Target, an EF-hand domain-containing protein: MIKGRLKNGFDIILQDEAVDDFEVFEALCDLEGDDADMKQILFIYRRLLGKEQYEALKAYLTEKDGRISLTEMMEILEEILGMSNETKNS

Starting antibody Fv, numbered sequentially along each chain: VH: DVQLKQSGSSLVQPSQSLSVTCTVSGFLFRTAQIHWVRQSPGKGLEWLGVIKAGDETDYNAAFISRLSITKDNSKSQVFFKMNSLQARDTAIYYCARLRLSKLPGPAKSYWGQGTSVTVSS VL: DIQVTQTPSSLSASLGGKVTITCKTSQDISNRLAWYQHKPGKGPRLLIHYASILAPGIPSRFSGSGSGRDYSFSISNLEPEDIATYYCLQSRSLWTFGGGTKLEIK

A model of the two together, with the target as the first chain:
Amino acid sequence: MIKGRLKNGFDIILQDEAVDDFEVFEALCDLEGDDADMKQILFIYRRLLGKEQYEALKAYLTEKDGRISLTEMMEILEEILGMSNETKNS
Amino acid sequence: DVQLKQSGSSLVQPSQSLSVTCTVSGFLFRTAQIHWVRQSPGKGLEWLGVIKAGDETDYNAAFISRLSITKDNSKSQVFFKMNSLQARDTAIYYCARLRLSKLPGPAKSYWGQGTSVTVSS
Amino acid sequence: DIQVTQTPSSLSASLGGKVTITCKTSQDISNRLAWYQHKPGKGPRLLIHYASILAPGIPSRFSGSGSGRDYSFSISNLEPEDIATYYCLQSRSLWTFGGGTKLEIK
């Protein structure tokens, strides 16, 4: 499992099976291509964090900012994905 | 924080090869598309090629016969090699993480510091 | 492959003014066009992607428009920091930069 803290102060736990998920990998490749789709972003978020962490993140942003910015959610996702890339031993 | 760090500047003799290593951090590397672009006094910015997931590459047709882009996912490194350099190849060479999505949030444009290459006579 | 023609190659304009740069492509690129600013000693800076979408942190005095094969980029309320060379980039198929436009403030 990977533990990290986002720049906004929210703590994240990524399970090894979520990081090692072929359907997540496929969705990530699709995001890099011309056919990027918002539903793929939602799928990736829910699969990486699980339902409880994903809802907790949204609640954290709502409490802190009064809204949930689409741009900020995309930046947070990139930050979360960077945590999985830098792990050498899990 | 996103970083693309390039290997240092080169003075190259005509007909020799250029090799540049781009080491990245702060984003998921194995699925990212990493582009190579050069800036020369005569032609401005030129796109050279891209490496994608699964080592898939696309090259600018003008360079395809002498250009090779490869990567090592375990080291988060991209390797750029161009053969048979001539004076017109004098330029600053950049690696870049580029994603020009129609979605407003996913767009990315992060650039390495550049590698200055001079081809002497 | 897709050819890109950017005009003009150079511009001179006054502070507070407005300039417009155009890019034409040899075929329809369905808004896969970006605009970059490039200053000596710095890497290129993304201003606009997908023809008209401002990149994060870019002021609204930068704008882009167009479709198909014809695209425009404008800077209003010119500031001294806008002195740079500007490039369009088509990303439909095997990416291609325009020839660039060198902007000077007189």

All structures and outcomes described here come from computation rather than laboratory measurement.

## Mutant 1: A32N

Q: Heavy-chain A32 only grazes target E32. What does A32N do?

A: The change is predicted to diminish binding, so the starting design remains the parent. Asparagine rests against E32, but neighbouring heavy-chain Q33 loses its backbone hydrogen bond to that glutamate. The larger side chain may nudge CDR-H1 out of position.

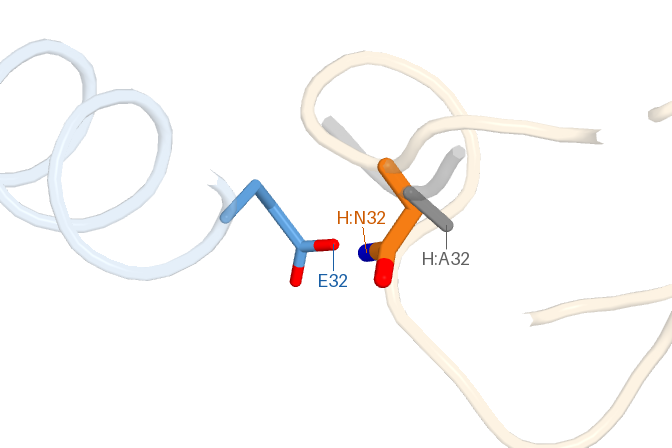
Heavy-chain A32N beside target E32, with the old side chain gray, the new one orange and the target blue. Each close-up shows one of several predicted models, with close polar atoms joined by dashes; a bond that most other predictions lack is treated as absent in the text.

## Mutant 2: F27M

Q: Heavy-chain F27, in CDR-H1, hydrogen-bonds through its backbone to target N85. How does F27M fare?

A: It is predicted to boost binding and becomes the parent. Methionine keeps the backbone bond, while heavy-chain R97 loses its salt bridge to target E78. These contacts do not explain the gain.

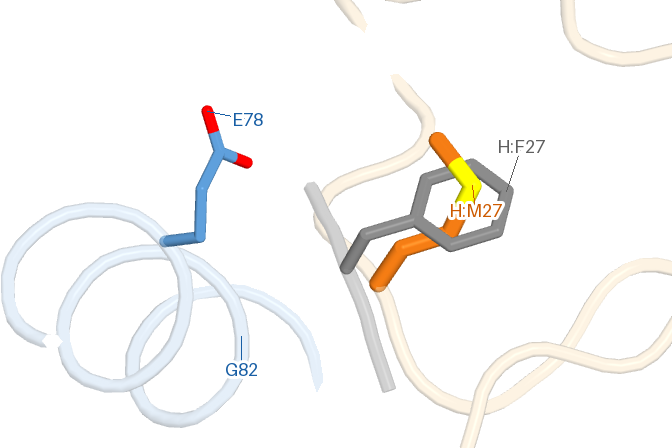
Heavy-chain F27M with target E78 and G82.

## Mutant 3: L28Q

Q: Heavy-chain L28 lies against target L28, L81 and N85. What follows from L28Q?

A: Glutamine is predicted to diminish binding and is dropped. Of those partners, it keeps only L81. It probably takes up similar room while matching the nonpolar target leucines less well.

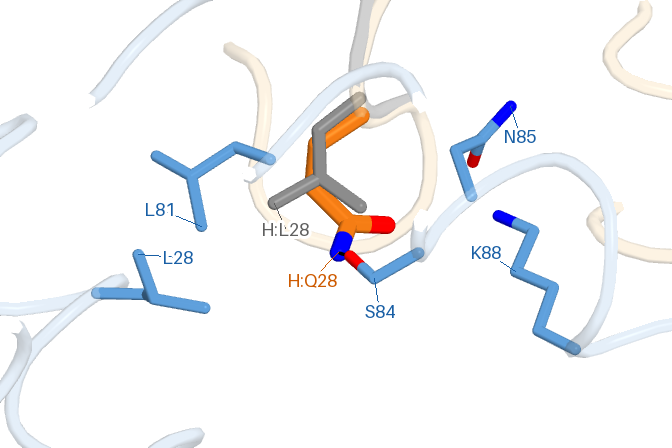
Heavy-chain L28Q near target L28, L81 and N85.

## Mutant 4: Q33N

Q: Heavy-chain Q33 touches target E32 and hydrogen-bonds to its backbone. What is the effect of the shorter amide in Q33N?

A: Predicted binding stays about the same, and the parent stands. Asparagine still touches E32 and now bonds to it through its own backbone, so one hydrogen bond may substitute for the other.

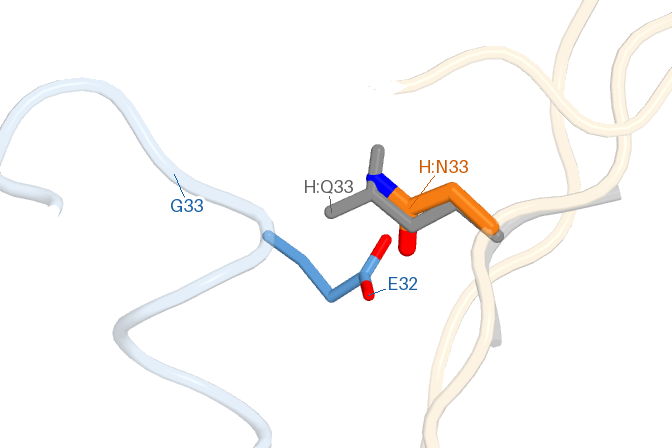
Heavy-chain Q33N beside target E32 and G33.

## Mutant 5: R97S

Q: In CDR-H3, heavy-chain R97 forms a salt bridge with target E32. What happens with R97S?

A: This mutant is predicted to diminish binding, so arginine stays. Serine makes no lasting contact with the target. Heavy-chain R99 and K108 lose their packing against target E32 and E78, respectively, and light-chain R32 loses its salt bridge to target D34. New contacts from heavy-chain L100 to target L31 and M74, and from heavy-chain K102 to target G33, apparently cannot replace the charge pairing.

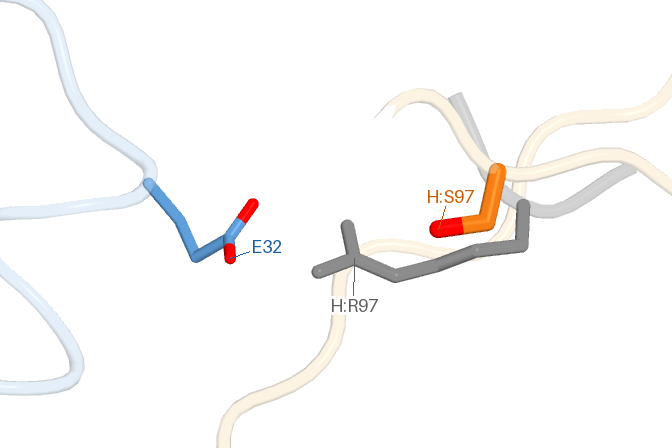
Heavy-chain R97S with target E32.

## Mutant 6: P106V

Q: Heavy-chain P106, also in CDR-H3, sits against target M74. How does P106V compare?

A: Valine is predicted to boost binding and joins F27M in the parent. It keeps the M74 contact, and heavy-chain P104 now meets target L70. Removing the proline ring may let the loop settle against this nonpolar helical surface.

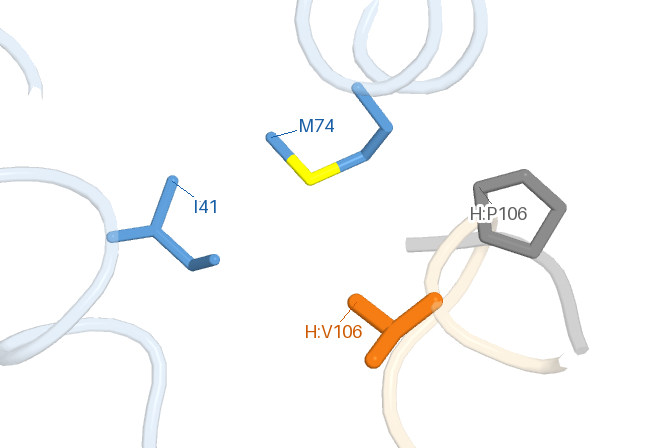
Heavy-chain P106V near target I41 and M74, with the old binder overlaid on the new pose.

## Mutant 7: M27T

Q: The backbone of heavy-chain M27 bonds to target N85. What does the small, polar threonine of M27T bring?

A: Little difference in binding is predicted, and methionine is retained. Threonine trades the N85 bond for a hydrogen bond and packing with target E78. Heavy-chain V2 also reaches E78, and heavy-chain S76 bonds to N85. These gains seem to be offset by lost interactions: heavy-chain L28 with target L28, heavy-chain P104 with target L70, and the salt bridge from heavy-chain R99 to E78.

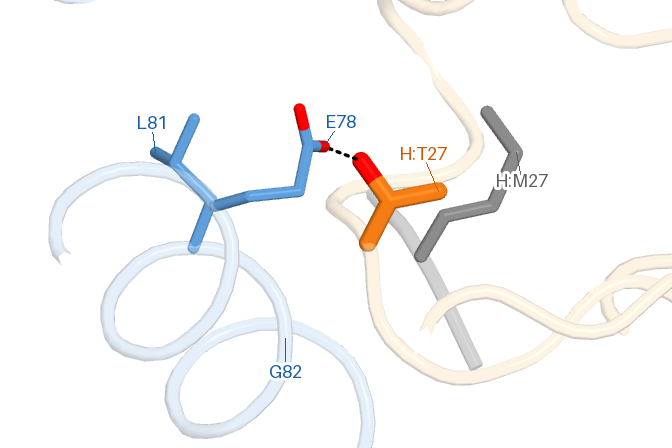
Heavy-chain M27T with target E78, L81 and G82.

## Mutant 8: L28G

Q: Heavy-chain L28 still contacts target L28, L81 and N85. What happens when L28G removes its side chain?

A: The change is predicted to boost binding and is carried forward. The leucine contacts disappear, but the glycine backbone hydrogen-bonds to target E78, and heavy-chain M27 comes to rest on the same glutamate. Glycine's small size and flexibility probably let the main chain approach the target helix.

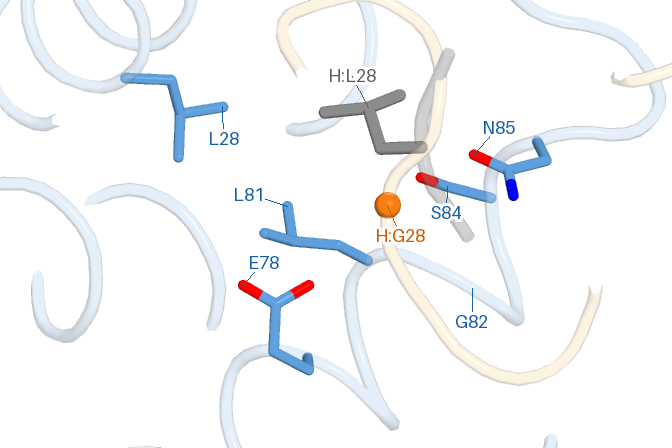
Heavy-chain L28G among target L28, E78, L81 and N85.

## Mutant 9: Q33R

Q: In the current parent, heavy-chain Q33 simply leans on target E32. What comes of adding a positive charge with Q33R?

A: Binding is predicted to hold roughly level, so glutamine stays. Arginine touches E32 and hydrogen-bonds to its backbone but forms no salt bridge. That may be why the extra charge brings no clear benefit.

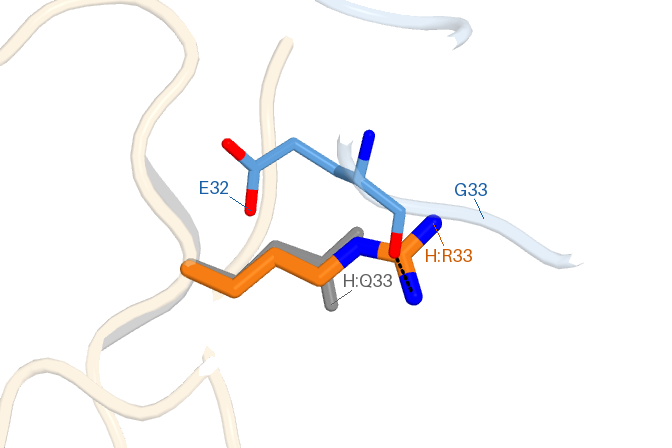
Heavy-chain Q33R beside target E32 and G33.

## Mutant 10: Q33N

Q: Heavy-chain Q33 contacts target E32 without a hydrogen bond. How does Q33N fare now that the parent includes P106V and L28G?

A: Again, predicted binding hardly moves, and the change is not kept. Asparagine preserves the E32 contact, which polar side chains of quite different lengths appear able to supply.

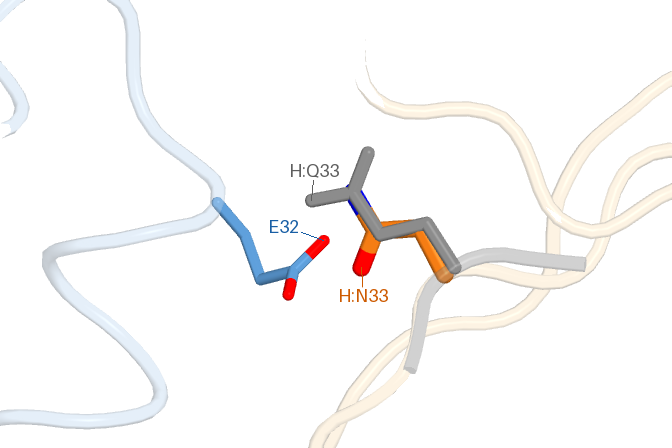
Heavy-chain Q33N with target E32.

## Mutant 11: R30L

Q: Heavy-chain R30, in CDR-H1, rests on target F25 and lies near target K88, another positive residue. What does R30L do?

A: It leaves predicted binding about where it was, and the parent is unchanged. Leucine keeps the F25 contact without the charge, and the backbone of heavy-chain S74 gains a hydrogen bond to target N89. Any repulsion from K88 seems to cost little.

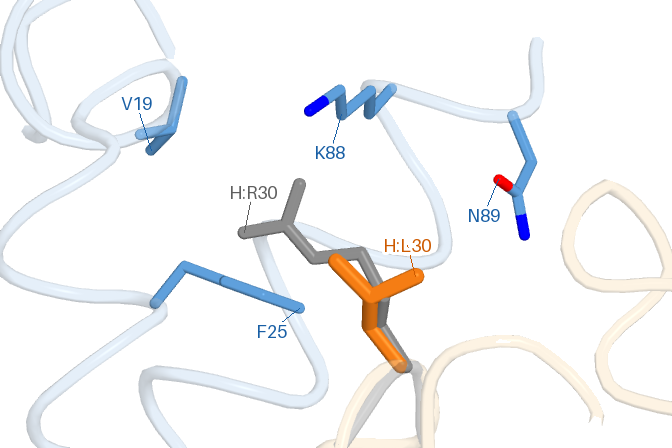
Heavy-chain R30L near target V19, F25, K88 and N89.

## Mutant 12: R30T

Q: With heavy-chain R30 still against target F25 and near target K88, how does the smaller side chain of R30T perform?

A: No clear shift in binding is predicted, so arginine remains. Threonine only brushes F25, and heavy-chain F29 loses its backbone bond to target N85. Relief of charge repulsion might balance these losses, or this position may simply contribute little.

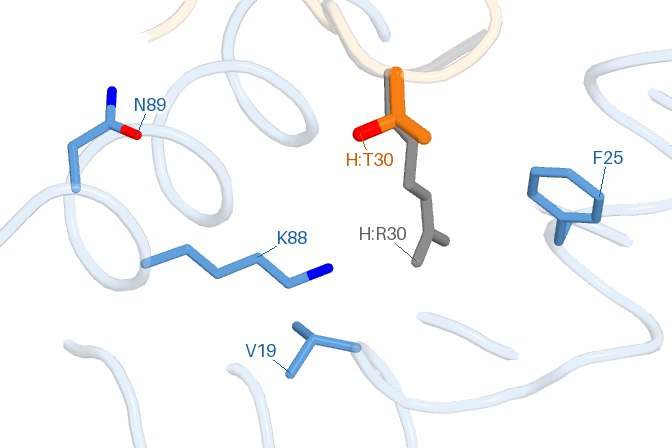
Heavy-chain R30T near target V19, F25, K88 and N89.

## Mutant 13: R97W

Q: Heavy-chain R97 pairs its charge with target E32. What is the result of R97W?

A: Tryptophan is predicted to diminish binding sharply and is discarded. It offers E32 a hydrogen bond in place of the salt bridge. Heavy-chain M27 and F29 lose their backbone bonds to target N85, as does heavy-chain G28 to target E78. M27 gains contact with target G82, and heavy-chain Q33 bonds to the E32 backbone. The lost charge and a bulky ring that disturbs CDR-H1 probably both contribute.

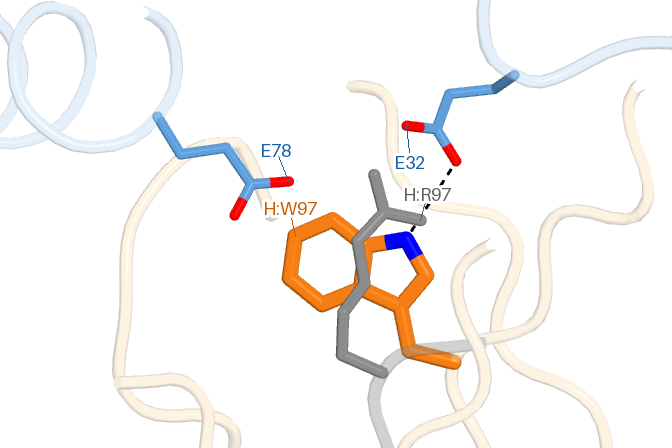
Heavy-chain R97W with target E32 and E78.

## Mutant 14: G105W

Q: Heavy-chain G105, in CDR-H3, makes only glancing contact with target M74. What does G105W do?

A: The mutant is predicted to bind about as well as the parent and is not adopted. Tryptophan reaches target L70, while heavy-chain L103 loses touch with target M38. One nonpolar contact appears to be exchanged for another.

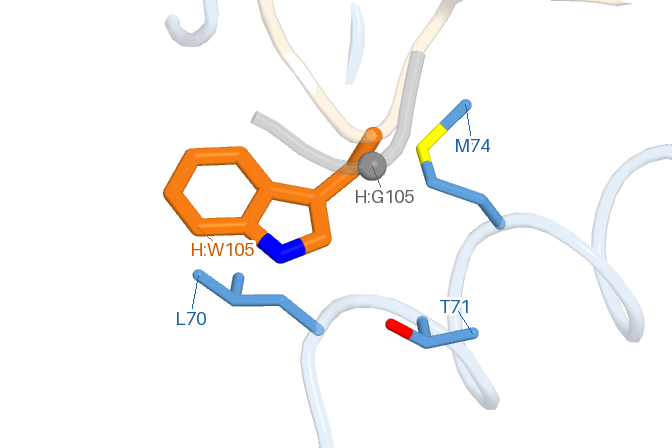
Heavy-chain G105W beside target L70, T71 and M74.

## Mutant 15: R97Y

Q: R97Y places a hydroxyl-bearing ring where heavy-chain R97 forms its salt bridge to target E32. How does it fare?

A: It is predicted to diminish binding greatly, and the parent keeps arginine. Tyrosine lies against E32 and hydrogen-bonds to both E32 and target E78. Together with serine and tryptophan, it suggests that this acidic site needs a positive charge and tolerates large neutral rings especially poorly.

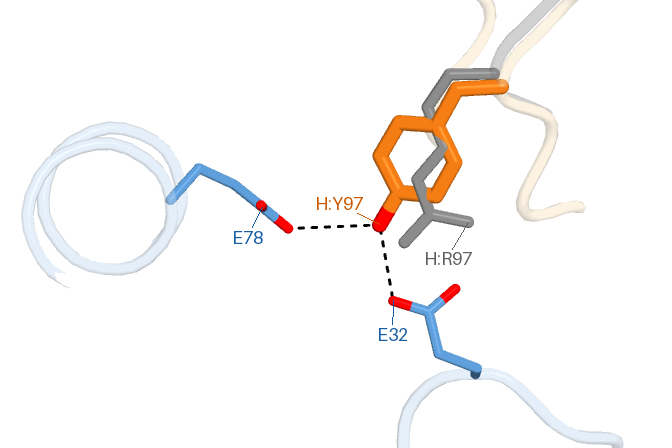
Heavy-chain R97Y with target E32 and E78.

## Mutant 16: G28F

Q: Heavy-chain G28 bonds through its backbone to target E78. What follows from G28F?

A: Phenylalanine is predicted to diminish binding, so glycine stays. The ring meets target L28 and L81, and heavy-chain S76 gains a hydrogen bond to target N89, but the backbone bond to E78 is gone. Close approach of the main chain seems to be worth more here than covering the leucines.

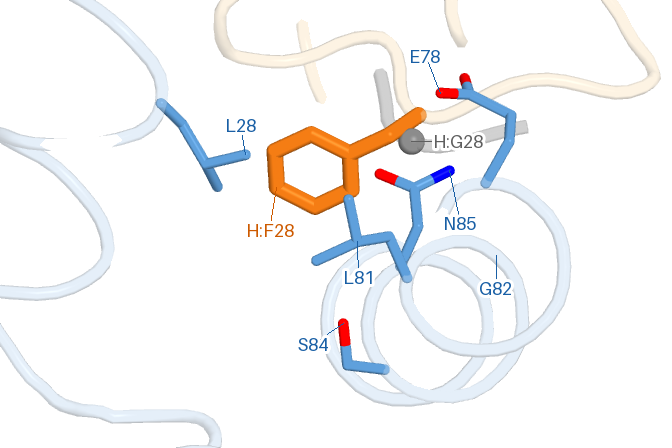
Heavy-chain G28F among target L28, E78, L81 and N85.

## Mutant 17: R99V

Q: Heavy-chain R99, in CDR-H3, lies along target E32 and forms a salt bridge with it. What happens with R99V?

A: This change is predicted to diminish binding and is left out. Valine only skims target L31 and E32. Heavy-chain Q33 gains a backbone bond to E32, and heavy-chain R97 a salt bridge to target E78, but these apparently do not make up for R99's reach and charge.

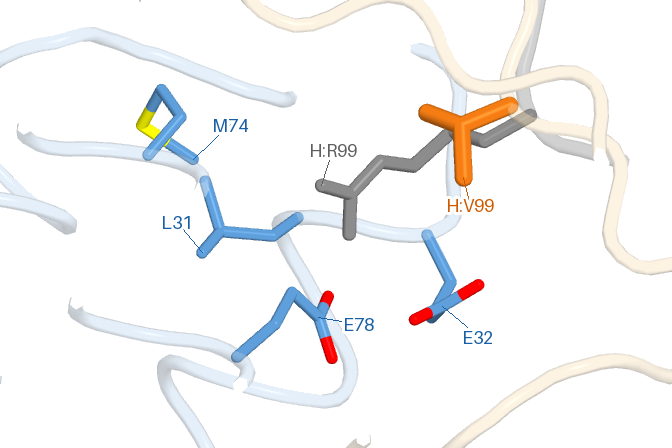
Heavy-chain R99V near target L31, E32, M74 and E78.

## The resulting design

The best design carries heavy-chain F27M+L28G+P106V. Together, these changes are predicted to boost binding greatly over the start, and the interface is modelled with confidence.

Final sequence: VH: DVQLKQSGSSLVQPSQSLSVTCTVSGMGFRTAQIHWVRQSPGKGLEWLGVIKAGDETDYNAAFISRLSITKDNSKSQVFFKMNSLQARDTAIYYCARLRLSKLPGVAKSYWGQGTSVTVSS VL: DIQVTQTPSSLSASLGGKVTITCKTSQDISNRLAWYQHKPGKGPRLLIHYASILAPGIPSRFSGSGSGRDYSFSISNLEPEDIATYYCLQSRSLWTFGGGTKLEIK

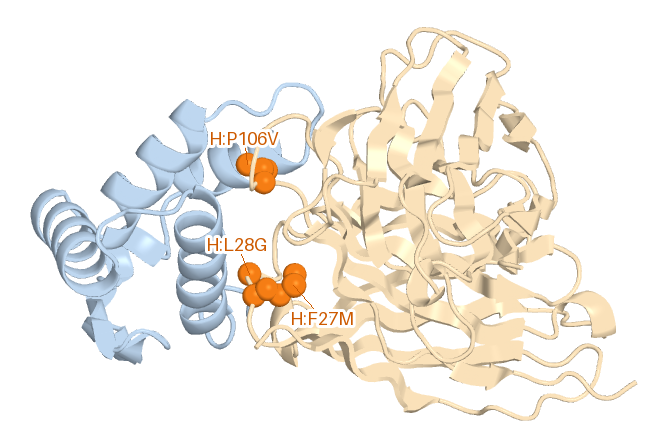
The final complex, with the target pale blue, the binder pale orange and the side chains that differ from the start as orange spheres.

## What this target wants

The predictions favor long, positive side chains at heavy-chain 97 and 99, where arginines pair with target E32. They also favor glycine at heavy-chain 28 and methionine at 27, where threonine does about as well. In this stretch of CDR-H1, the backbone supplies the hydrogen bonds to target E78 and N85. At heavy-chain 106, facing target M74, nonpolar valine is preferred to proline.

Other modelled contacts come from positions that were never changed, so their importance is untested. Heavy-chain T31 meets target F25, L28 and C29, heavy-chain L103 meets target A36, D37 and M38, and heavy-chain K108 meets target E78. Salt bridges link heavy-chain D1 to target K7 and light-chain R32 to target D34.

Heavy-chain 30, 33 and 105 accept the replacements tried with little predicted effect. The predictions argue against a sizeable side chain at heavy-chain 28, against neutralizing heavy-chain R97 or R99, and most strongly against an aromatic ring in place of R97.